# A Minibinder Against a Recombinase Family Protein

The target is a recombinase family protein from Sphingomonadaceae, shown here as a sequence that may be one domain of it.

Target sequence: MMSARLIGYARASVIGPALAEQEKQLRNGGCSEIFRDEATGVGAPRTQRFPSRSAAIDTLNAGDTFVVCRFDLLGRSTADIVATIWSILCLDCGFRSLNEGISFEARDTMDGRDIISAIAQATKALDAEITAENQSSRRAPRVVRRTLDDKDWPKIAKMLENMSVSAAARELGVSRPTLYRIMKRMS

Starting minibinder: MVSIEELIRLFERGEAERVAEILSRLSDEESFELIIELREYARRKGEIEKGREFFREVYRSYQEAQD

Folding the sequences together gives this model.
């Protein structure tokens, strides 16, 4: 019935805000429970990268609202953020991002253009976060093949027989959209 | 092309992994629009609990496909 809860989620980000500040904002925003991920999850499978995010989503009942301080704190990639948002909405829950002033109620008709605009903002923050992590680590980033040649297609095609597109993109060091473009071109 | 009718058929059969695979091949905008449309279908048909269980599994399968 009228047990609409605000479920807050915070995660570590080198560009901030710090977890304590996120939690303060979430409490001030009325969240009855706050989940937090303290580790960046680098090197972990995506399903295990943010265990507290997973726990927060698992606790959602219809009518609840999932709240973050900033849109990019939902995940570490555009695809991750999009999937997390539609999961929340498909569970008949609302979503709120405090800094962007975006709010979707559980029963509202969803306008995809508002969500896509928020994702564009999150992409900029994710780029800044990744850049800051690279600078603080002082390690050379893994070499990422930014361009795959048509000559690579036989190898790529063989990989795709044995693994998902996501796994192949990761092994080849390219983004999933980049790999899909190659697949479309070579078909 | 992927159509909402195909996703509806998969929903009726409970094939969440197949839906996740299809969504993983689409642009972020296309995947979002289609899964939300499928959610609206489930609500209009009064299959809210089945829908919620199905969409939890789609999300889990989608995350694995991203890895």
């Amino acid at each position: 019935m009228m047990s609409a809860r605000l479920i807050g989620y915070a995660r570590a980000s080198v560009i901030g805000p710090a977890l304590a500040e996120q939690e303060k904002q979430l409490r001030n925003g009325g969240c009855s429970e706050i989940f937090r991920d303290e580790a960046t999850g680098v090197g972990a499978p995506r399903t295990q990268r943010f265990p507290s995010r997973s726990a927060a989503i698992d606790t959602l009942n219809a009518g609840d609202t999932f709240v973050v301080c900033r849109f990019d704190l939902l995940g570490r990639s555009t695809a991750d953020i999009v999937a997390t948002i539609w999961s929340i909405l498909c569970l008949d829950c609302g979503f709120r991002s405090l800094n962007e002033g975006i709010s979707f109620e559980a029963r509202d008709t969803m306008d995809g253009r508002d969500i896509i605009s928020a994702i564009a903002q999150a992409t900029k923050a994710l780029d800044a976060e990744i850049t800051a992590e690279n600078q603080s680590s002082r390690r050379a980033p893994r070499v990422v093949r930014r361009t795959l040649d048509d000559k690579d297609w036989p190898k790529i095609a063989k990989m795709l027989e044995n693994m998902s597109v996501s796994a192949a993109a990761r092994e080849l060091g390219v983004s999933r959209p980049t790999l899909y473009r190659i697949m479309k071109r070579m078909s | 092309m992927v159509s909402i009718e195909e996703l509806i058929r998969l929903f009726e059969r409970g094939e969440a992994e197949r839906v996740a695979e299809i969504l993983s091949r689409l642009s972020d905008e296309e995947s979002f629009e289609l899964i939300i449309e499928l959610r609206e279908y489930a609500r209009r048909k009064g299959e809210i609990e089945k829908g919620r269980e199905f969409f939890r599994e789609v999300y889990r399968s989608y995350q694995e496909a991203q890895d």

Every structure and every outcome below comes from a computational model that scores predicted interfaces; none of it has been measured.

## Helix 4 and the edge of helix 2

The first candidate changes the starting design, which serves as the template, at three positions: Arg25Val in helix 2, and Tyr59Leu and Glu64Leu in helix 4. It is predicted to be severely damaging. In the template, Arg25 lies against the target's Tyr180, and Glu64 makes only slight contact with the target's Thr47. Tyr59 does much more: it packs against the target's Ile57, Ala83, Thr84, Trp86 and Ser87 and hydrogen-bonds to Thr84. The variant's placement is too uncertain for its new contacts to be read. Leucine has neither an aromatic ring nor a hydroxyl group, so losing Tyr59 may contribute, but the three changes cannot be separated. The template stays.

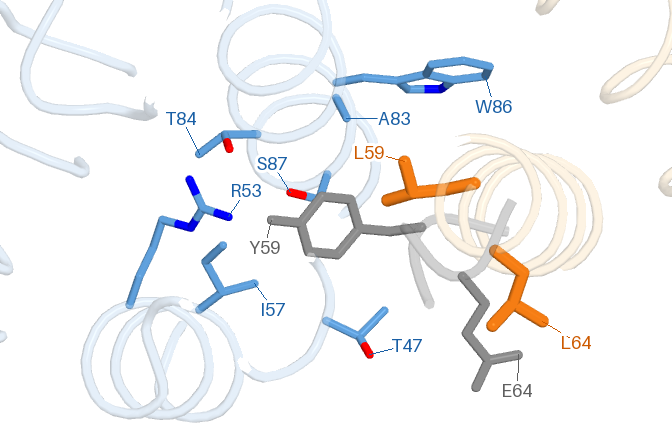
Close-up of Tyr59Leu and Glu64Leu, with the old side chains gray, the new ones orange and target residues including Ile57, Thr84 and Trp86 blue. Here and below, any dashes link polar atoms that lie close in one sampled model; only those that persist from model to model count as bonds in the text.

The next candidate carries Phe55Leu, Arg56Ile and Glu64Gln, all in helix 4. By the model it is far less likely to bind than the template, which is kept. Phe55 packs on the target's Cys90. Arg56 forms a salt bridge with the target's Asp58, hydrogen-bonds to the backbone of Ile57 and Leu60, and lies against Leu91. Glu64 again contributes little, near Thr47. No reliable pose emerges for the variant. Isoleucine carries no charge and cannot replace the salt bridge to Asp58, which may be part of the loss, though the shared result does not isolate it.

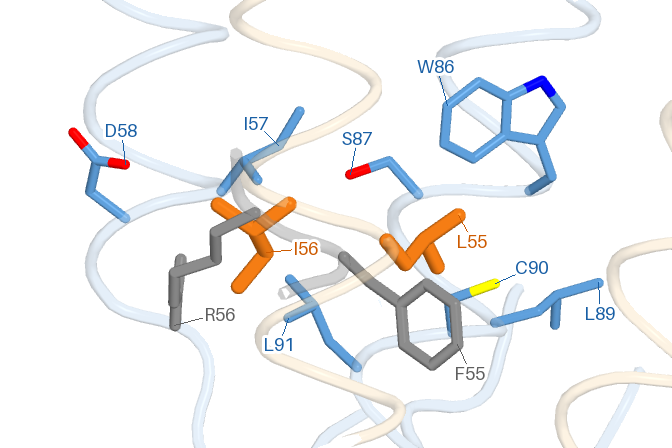
Close-up of Phe55Leu and Arg56Ile, the variant laid onto the template's pose, near the target's Asp58, Cys90 and Leu91.

## Phe32, Tyr59 and Arg43

A single change in helix 3, Phe32Met, makes the next candidate. It ranks far worse than the template, which is retained. Phe32 packs on four target residues: Val82, Trp86, Leu89 and Ile115. Methionine keeps three of them but loses Leu89. Elsewhere, the binder's Ile36 also loses its packing on Leu89, and Asp67 loses its packing on the target's Arg46. Methionine is nonpolar but not aromatic, so the likely cost is the ring's broad surface against this greasy patch.

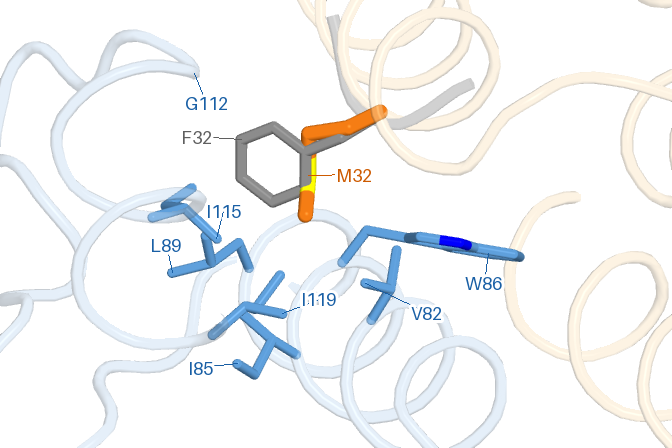
Close-up of Phe32Met beside the target's Val82, Trp86, Leu89 and Ile115.

Leu23Phe and Ser24Pro in helix 2 are combined with Tyr59Asp in helix 4 in the following candidate. The combination is expected to reduce affinity greatly, and the template does not change. Leu23 makes only marginal contact with the target's Trp86, while Ser24 uses its backbone to hydrogen-bond to the target's Tyr180. Tyr59 holds the broad set of contacts described above, including the hydrogen bond to Thr84. The new contacts cannot be trusted in detail. Aspartate is small and charged, a poor substitute for an aromatic ring beside Ala83 and Trp86, but the helix 2 changes may matter too.

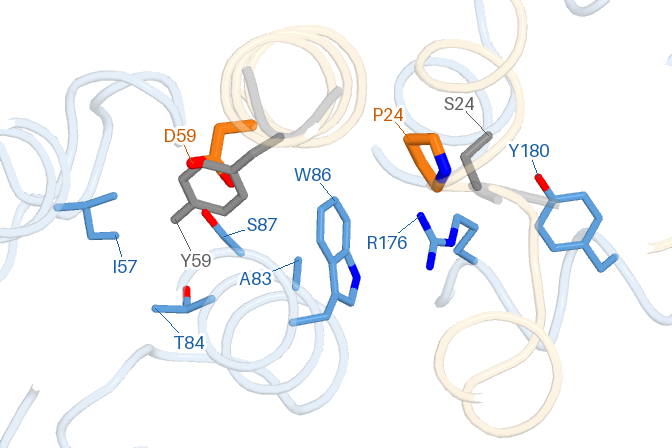
Close-up of Ser24Pro and Tyr59Asp, the variant laid onto the template's pose, with the target's Thr84, Trp86 and Tyr180 among the residues drawn.

Arg43, in helix 3, is then changed alone: Arg43Leu. The candidate is predicted to be strongly damaging, and the template carries on as before. Arg43 has one clear role, a salt bridge with the target's Asp92. The model gives no dependable placement for the leucine version. Because leucine is uncharged, it leaves Asp92 without this partner, which plausibly accounts for much of the drop.

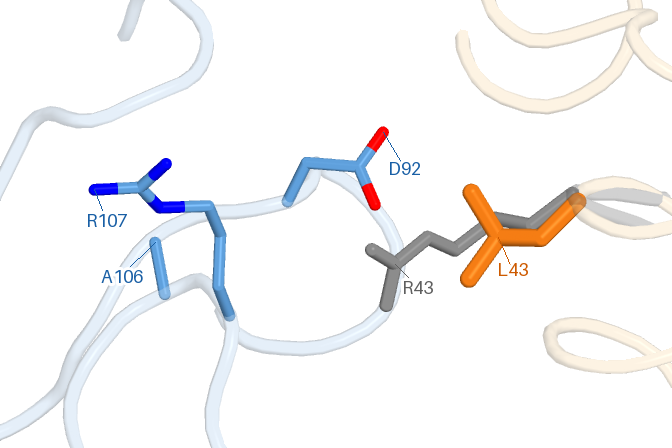
Close-up of Arg43Leu, the variant laid onto the template's pose, near the target's Asp92, Ala106 and Arg107.

## Helix 4 and the C-terminal tail

Val58Ile, a small enlargement in helix 4, is the only change in the next candidate. It ranks worse than the template, though not drastically so, and is not carried forward. Valine packs on the target's Trp86, and isoleucine does the same. The listed contacts therefore do not explain the decline; the extra bulk may fit less comfortably, but that is only a possibility.

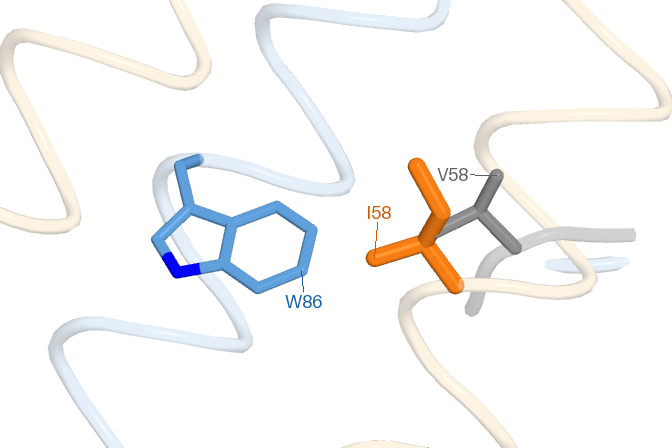
Close-up of Val58Ile against the target's Trp86.

Phe55Lys and Glu64Asp in helix 4 join Asp67Gln in the C-terminal tail. This candidate is far less likely to bind, by the model, so the template remains in place. Phe55 rests on the target's Cys90, and Glu64 has only a light touch on Thr47. Asp67 is busier: it packs on Pro45 and Arg46, forms a salt bridge with Arg46, and hydrogen-bonds to the backbone of Arg46 and Thr47. The variant's own contacts remain unresolved. Glutamine is neutral and cannot keep the salt bridge, while lysine puts a charge where a nonpolar ring had been; either could contribute.

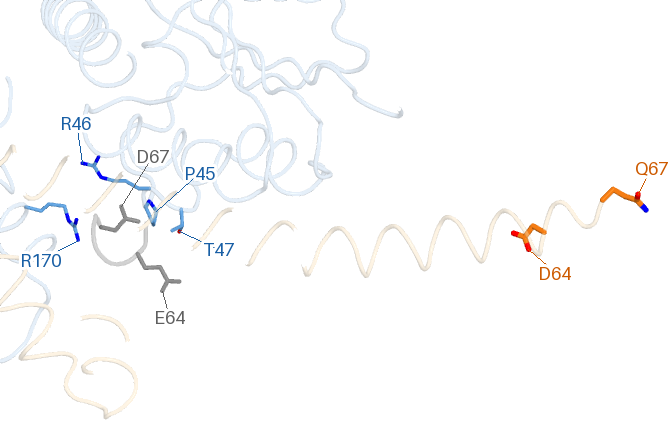
Close-up of Glu64Asp and Asp67Gln, the variant laid onto the template's pose, near the target's Pro45, Arg46 and Thr47.

## The middle of helix 3

Three neighboring changes in helix 3 follow: Ile35Ala, Ile36Leu and Glu40Asp. Together they are predicted to be advantageous, and this candidate becomes the new template. Ile35 packs on the target's Trp86 and Cys90; alanine keeps only Trp86. Ile36 packs on Leu89, and leucine adds Met110. Position 40 has no steady contact with the target before or after. There are losses elsewhere: Arg39 gives up its salt bridge with Asp92, Tyr59 its packing on Trp86, and Asp67 its hydrogen bond to the backbone of Thr47. Leucine's added nonpolar contact with Met110 may help, but the contacts do not fully explain the gain, nor do they show which change is responsible.

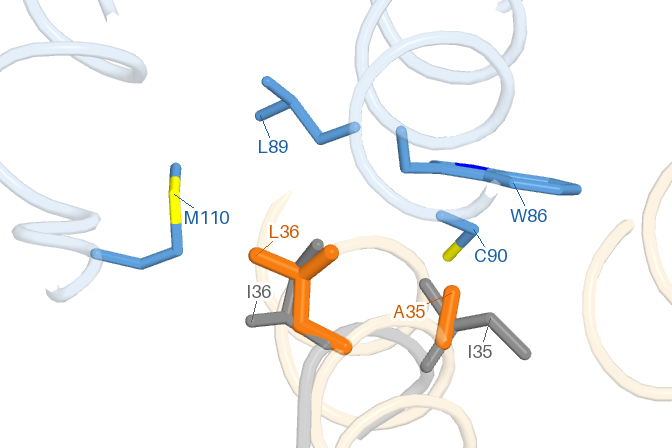
Close-up of Ile35Ala and Ile36Leu near the target's Trp86, Leu89, Cys90 and Met110.

The new template is now tested with Ala35Tyr and Arg39Phe in helix 3 and Tyr62Met in helix 4. The candidate ranks far worse, leaving the template as it was. Ala35 packs on the target's Trp86, and so does Tyr62, which also reaches Ala83. Arg39 hydrogen-bonds to the backbone of Leu89 and packs on Cys90. No settled pose shows what the replacements do. Phenylalanine's side chain cannot make Arg39's hydrogen bond, one plausible cost among three changes.

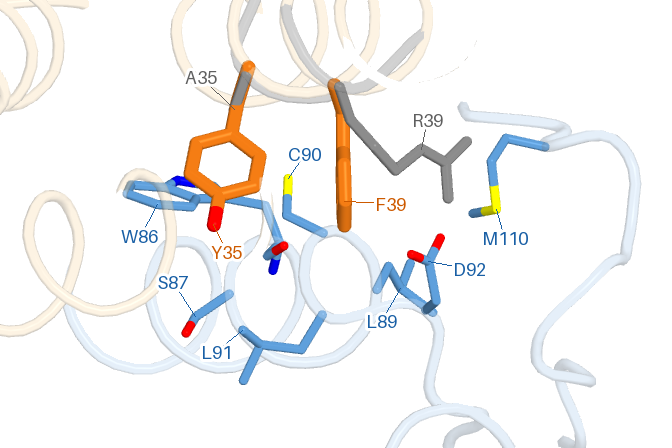
Close-up of Ala35Tyr and Arg39Phe, the variant laid onto the template's pose, with the target's Trp86, Leu89 and Cys90 among the residues drawn.

## Around Trp86, from helix 2 to helix 4

Leu23Ile in helix 2 is paired with Arg60Ser and Tyr62Gln in helix 4. The set is expected to reduce affinity sharply, and the template is unchanged. Leu23 now packs on the target's Trp86, Arg60 has no steady contact, and Tyr62 packs on Ala83 and Trp86. The variant cannot be placed with confidence. Glutamine is polar and lacks an aromatic ring, so it may suit Trp86 less well than tyrosine, but the trial does not single it out.

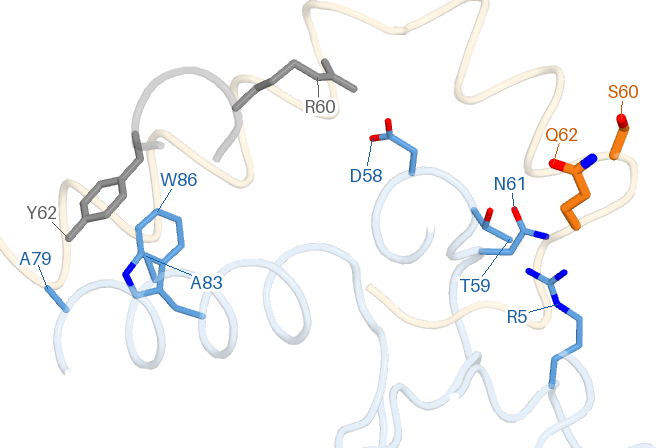
Close-up of Arg60Ser and Tyr62Gln, the variant laid onto the template's pose, near the target's Asp58, Ala83 and Trp86.

Phe32Met is tried again, now alone in the new template. Here too the model places the candidate far below the template, which continues. In this setting Phe32 packs on more of the target than it did at first: Val82, Ile85, Trp86, Leu89, Met110 and Ile115. The methionine version has no pose firm enough to compare. As before, the absence of an aromatic ring is the likeliest reason the change is costly.

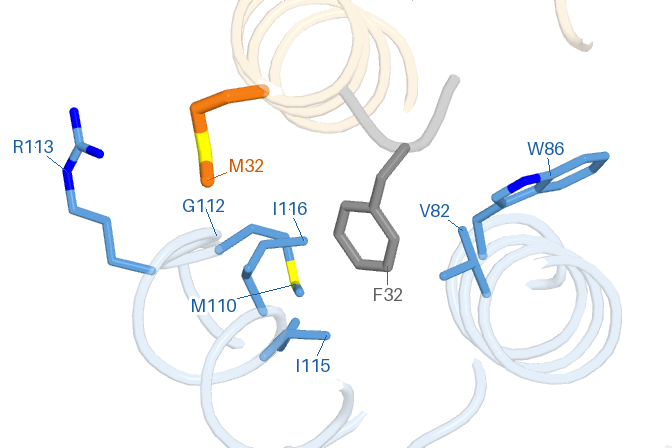
Close-up of Phe32Met, the variant laid onto the template's pose, near the target's Val82, Trp86, Met110 and Ile115.

The next single change is Gln63Leu, in helix 4. This candidate is less likely to bind, by the model, and the template holds its place. Gln63 has only a slight contact with the target's Arg53, whereas Leu63 packs on Thr47. A new contact therefore does not bring a better prediction. Leucine cannot hydrogen-bond through its side chain, which may make it a weak match for this polar stretch of the target.

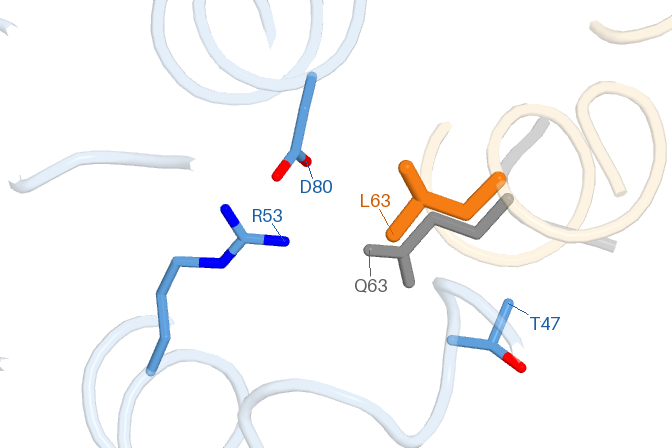
Close-up of Gln63Leu, the old binder laid onto the new pose, near the target's Thr47, Arg53 and Asp80.

## Helix 3 facing helix 4

Ala35Leu, Leu36Ala and Arg39Lys fall together in helix 3. The candidate is predicted to be highly damaging, and the template is kept. Ala35 packs on the target's Trp86, Leu36 on Leu89 and Met110, and Arg39 on Cys90, with a hydrogen bond to the backbone of Leu89. None of the replacement contacts can be read reliably. Alanine at position 36 offers much less nonpolar surface than leucine, a plausible contributor, though the combined result cannot assign blame.

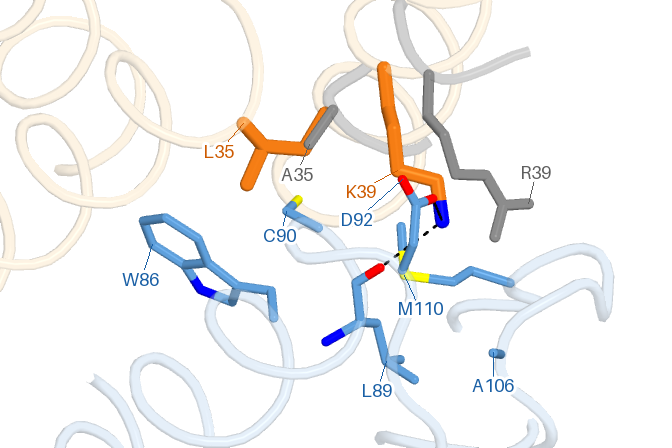
Close-up of Ala35Leu and Arg39Lys near the target's Trp86, Leu89, Cys90 and Asp92.

Arg39Ala in helix 3 then appears with Phe55Trp and Val58Asp in helix 4. By the model's ranking this is far worse than the template, which stays in use. Arg39 has the contacts just described, Phe55 packs on the target's Cys90, and Val58 packs on Trp86. The new arrangement is uncertain. A charged aspartate facing Trp86 is a likely problem, but the loss of arginine and the larger ring at position 55 could also matter.

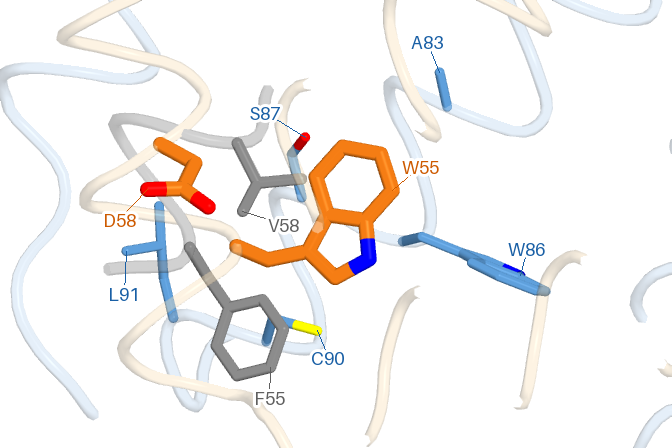
Close-up of Phe55Trp and Val58Asp near the target's Trp86, Cys90 and Leu91.

Leu36Lys in helix 3 is combined with Tyr62Lys and Gln66Ser in helix 4. Affinity is expected to fall heavily, so the template passes on untouched. Leu36 packs on the target's Leu89 and Met110, Tyr62 on Ala83 and Trp86, and Gln66 makes slight contact with Ala79. The variant's contacts are not defined. Two lysines would bring charge to largely nonpolar surroundings, which probably hurts, although their separate effects are unknown.

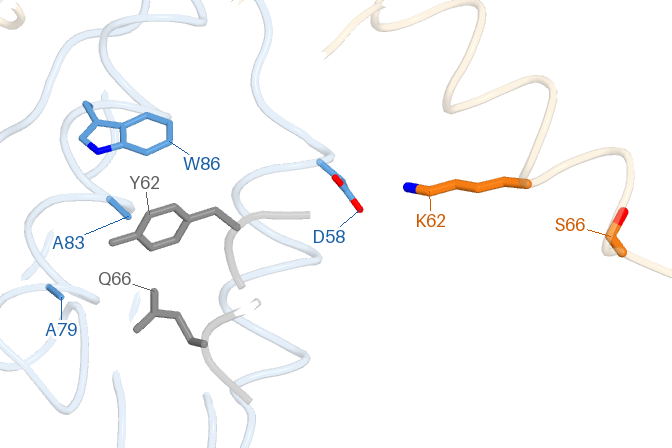
Close-up of Tyr62Lys and Gln66Ser, the variant laid onto the template's pose, near the target's Ala79, Ala83 and Trp86.

## The nonpolar face of helix 3

Leu36Ala now stands alone. The candidate ranks far worse than the template, which is retained. Leu36 packs on the target's Leu89 and Met110, and the alanine version yields no trustworthy pose. With no other change involved, the most likely reason is the loss of nonpolar bulk between those two residues.

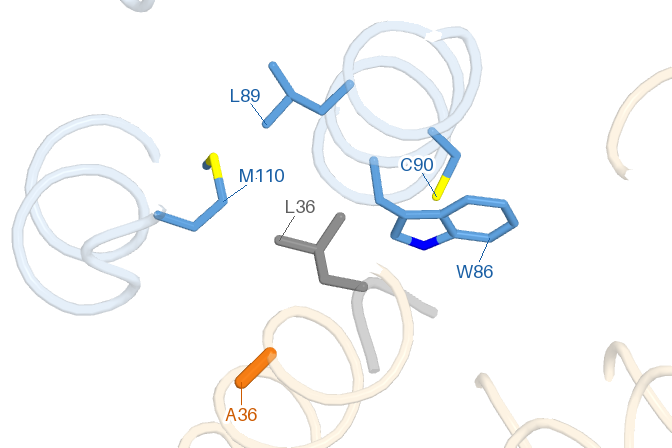
Close-up of Leu36Ala, the variant laid onto the template's pose, near the target's Trp86, Leu89, Cys90 and Met110.

Asp28Phe and Phe32Ile in helix 3 are joined by Gln66Glu in helix 4. The trio is predicted to be very damaging, and the template does not move. Phe28 keeps Asp28's packing on the target's Ala79 and Val82 and adds Thr78. Glu66 packs on Arg46 and hydrogen-bonds to it through its backbone, where Gln66 had only brushed Ala79. Ile32, however, keeps just Ile115 of Phe32's six packing partners. That loss of aromatic surface is the likeliest cause and agrees with the methionine results, though this trial does not isolate it.

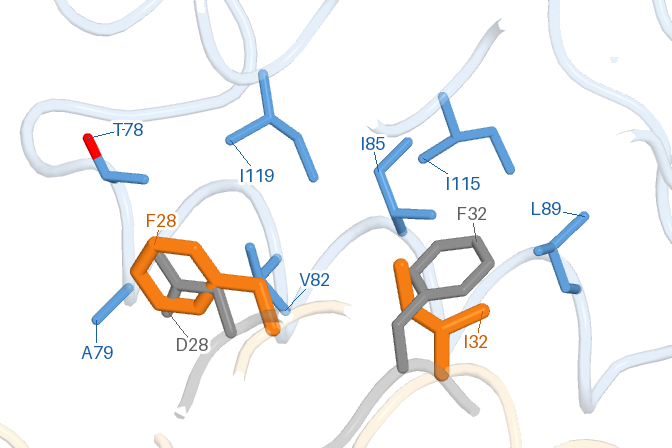
Close-up of Asp28Phe and Phe32Ile near the target's Thr78, Val82, Leu89 and Ile115.

Glu29Leu, in helix 3, is a single change. It is predicted to be advantageous, and the candidate becomes the template. Glu29 only grazes the target's Ile116, while Leu29 packs on it. Farther away, Gln66 gains packing on Arg46, and Asp67 gains packing on Pro45 and a hydrogen bond to the backbone of Arg46. A nonpolar side chain is a natural partner for isoleucine, which probably explains part of the gain.

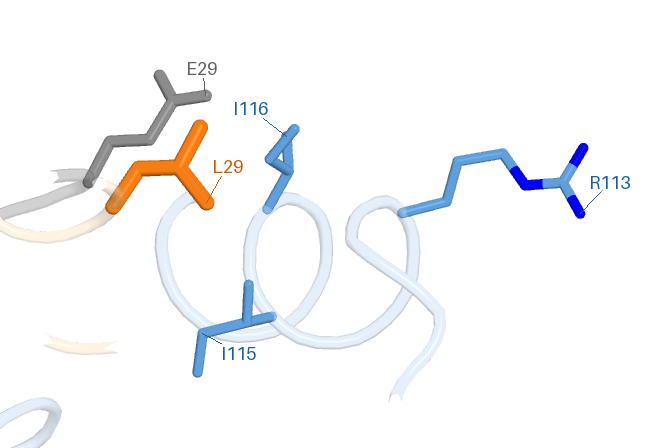
Close-up of Glu29Leu near the target's Arg113, Ile115 and Ile116.

## The complete interface

The best design overall is this last template, which carries Glu29Leu, Ile35Ala, Ile36Leu and Glu40Asp. By the model, it ranks far better than the starting design.

Final design: MVSIEELIRLFERGEAERVAEILSRLSDLESFELALELRDYARRKGEIEKGREFFREVYRSYQEAQD

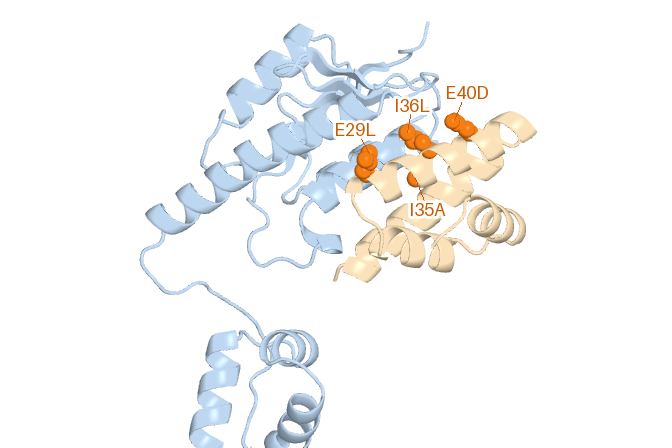
The whole final complex, with the target pale blue, the binder pale orange and the side chains that differ from the start shown as orange spheres.

## What this target wants from a binder

The predictions favor a nonpolar face on helix 3 against the target's Val82, Trp86, Leu89, Met110 and Ile115. Position 32 calls for phenylalanine: methionine fails alone in both templates, and isoleucine fails in company. Position 36 favors leucine, since alanine alone is heavily penalized. Leucine at position 29 suits Ile116. Alanine at position 35 belongs to a successful combination, but its own effect is unproven.

Charge is useful where the target offers a partner. Arg43 is the clearest case, because it pairs with Asp92 and its replacement by leucine is predicted to be very costly. Arg56, facing Asp58, and Asp67, facing Arg46, look worth keeping for the same reason, as does Arg39 for its hydrogen bonds to backbone, but these three were changed only alongside other residues.

On helix 4, Tyr59 and Tyr62 offer aromatic surface near Ala83, and Tyr59 also hydrogen-bonds to Thr84. Every replacement tried at either position ranks far worse, always in combination. Phe55 against Cys90 carries the same caution. Valine is preferred to isoleucine at position 58, and glutamine to leucine at position 63, by plain rather than large margins.

What to avoid, on these predictions, is trimming the nonpolar side chains at positions 32 and 36 or removing the charge at position 43. Placing charge against Trp86 or Leu89 also looks unwise, though that rests on combined changes. Nor is an added contact enough by itself: Leu63 gains one and still ranks worse.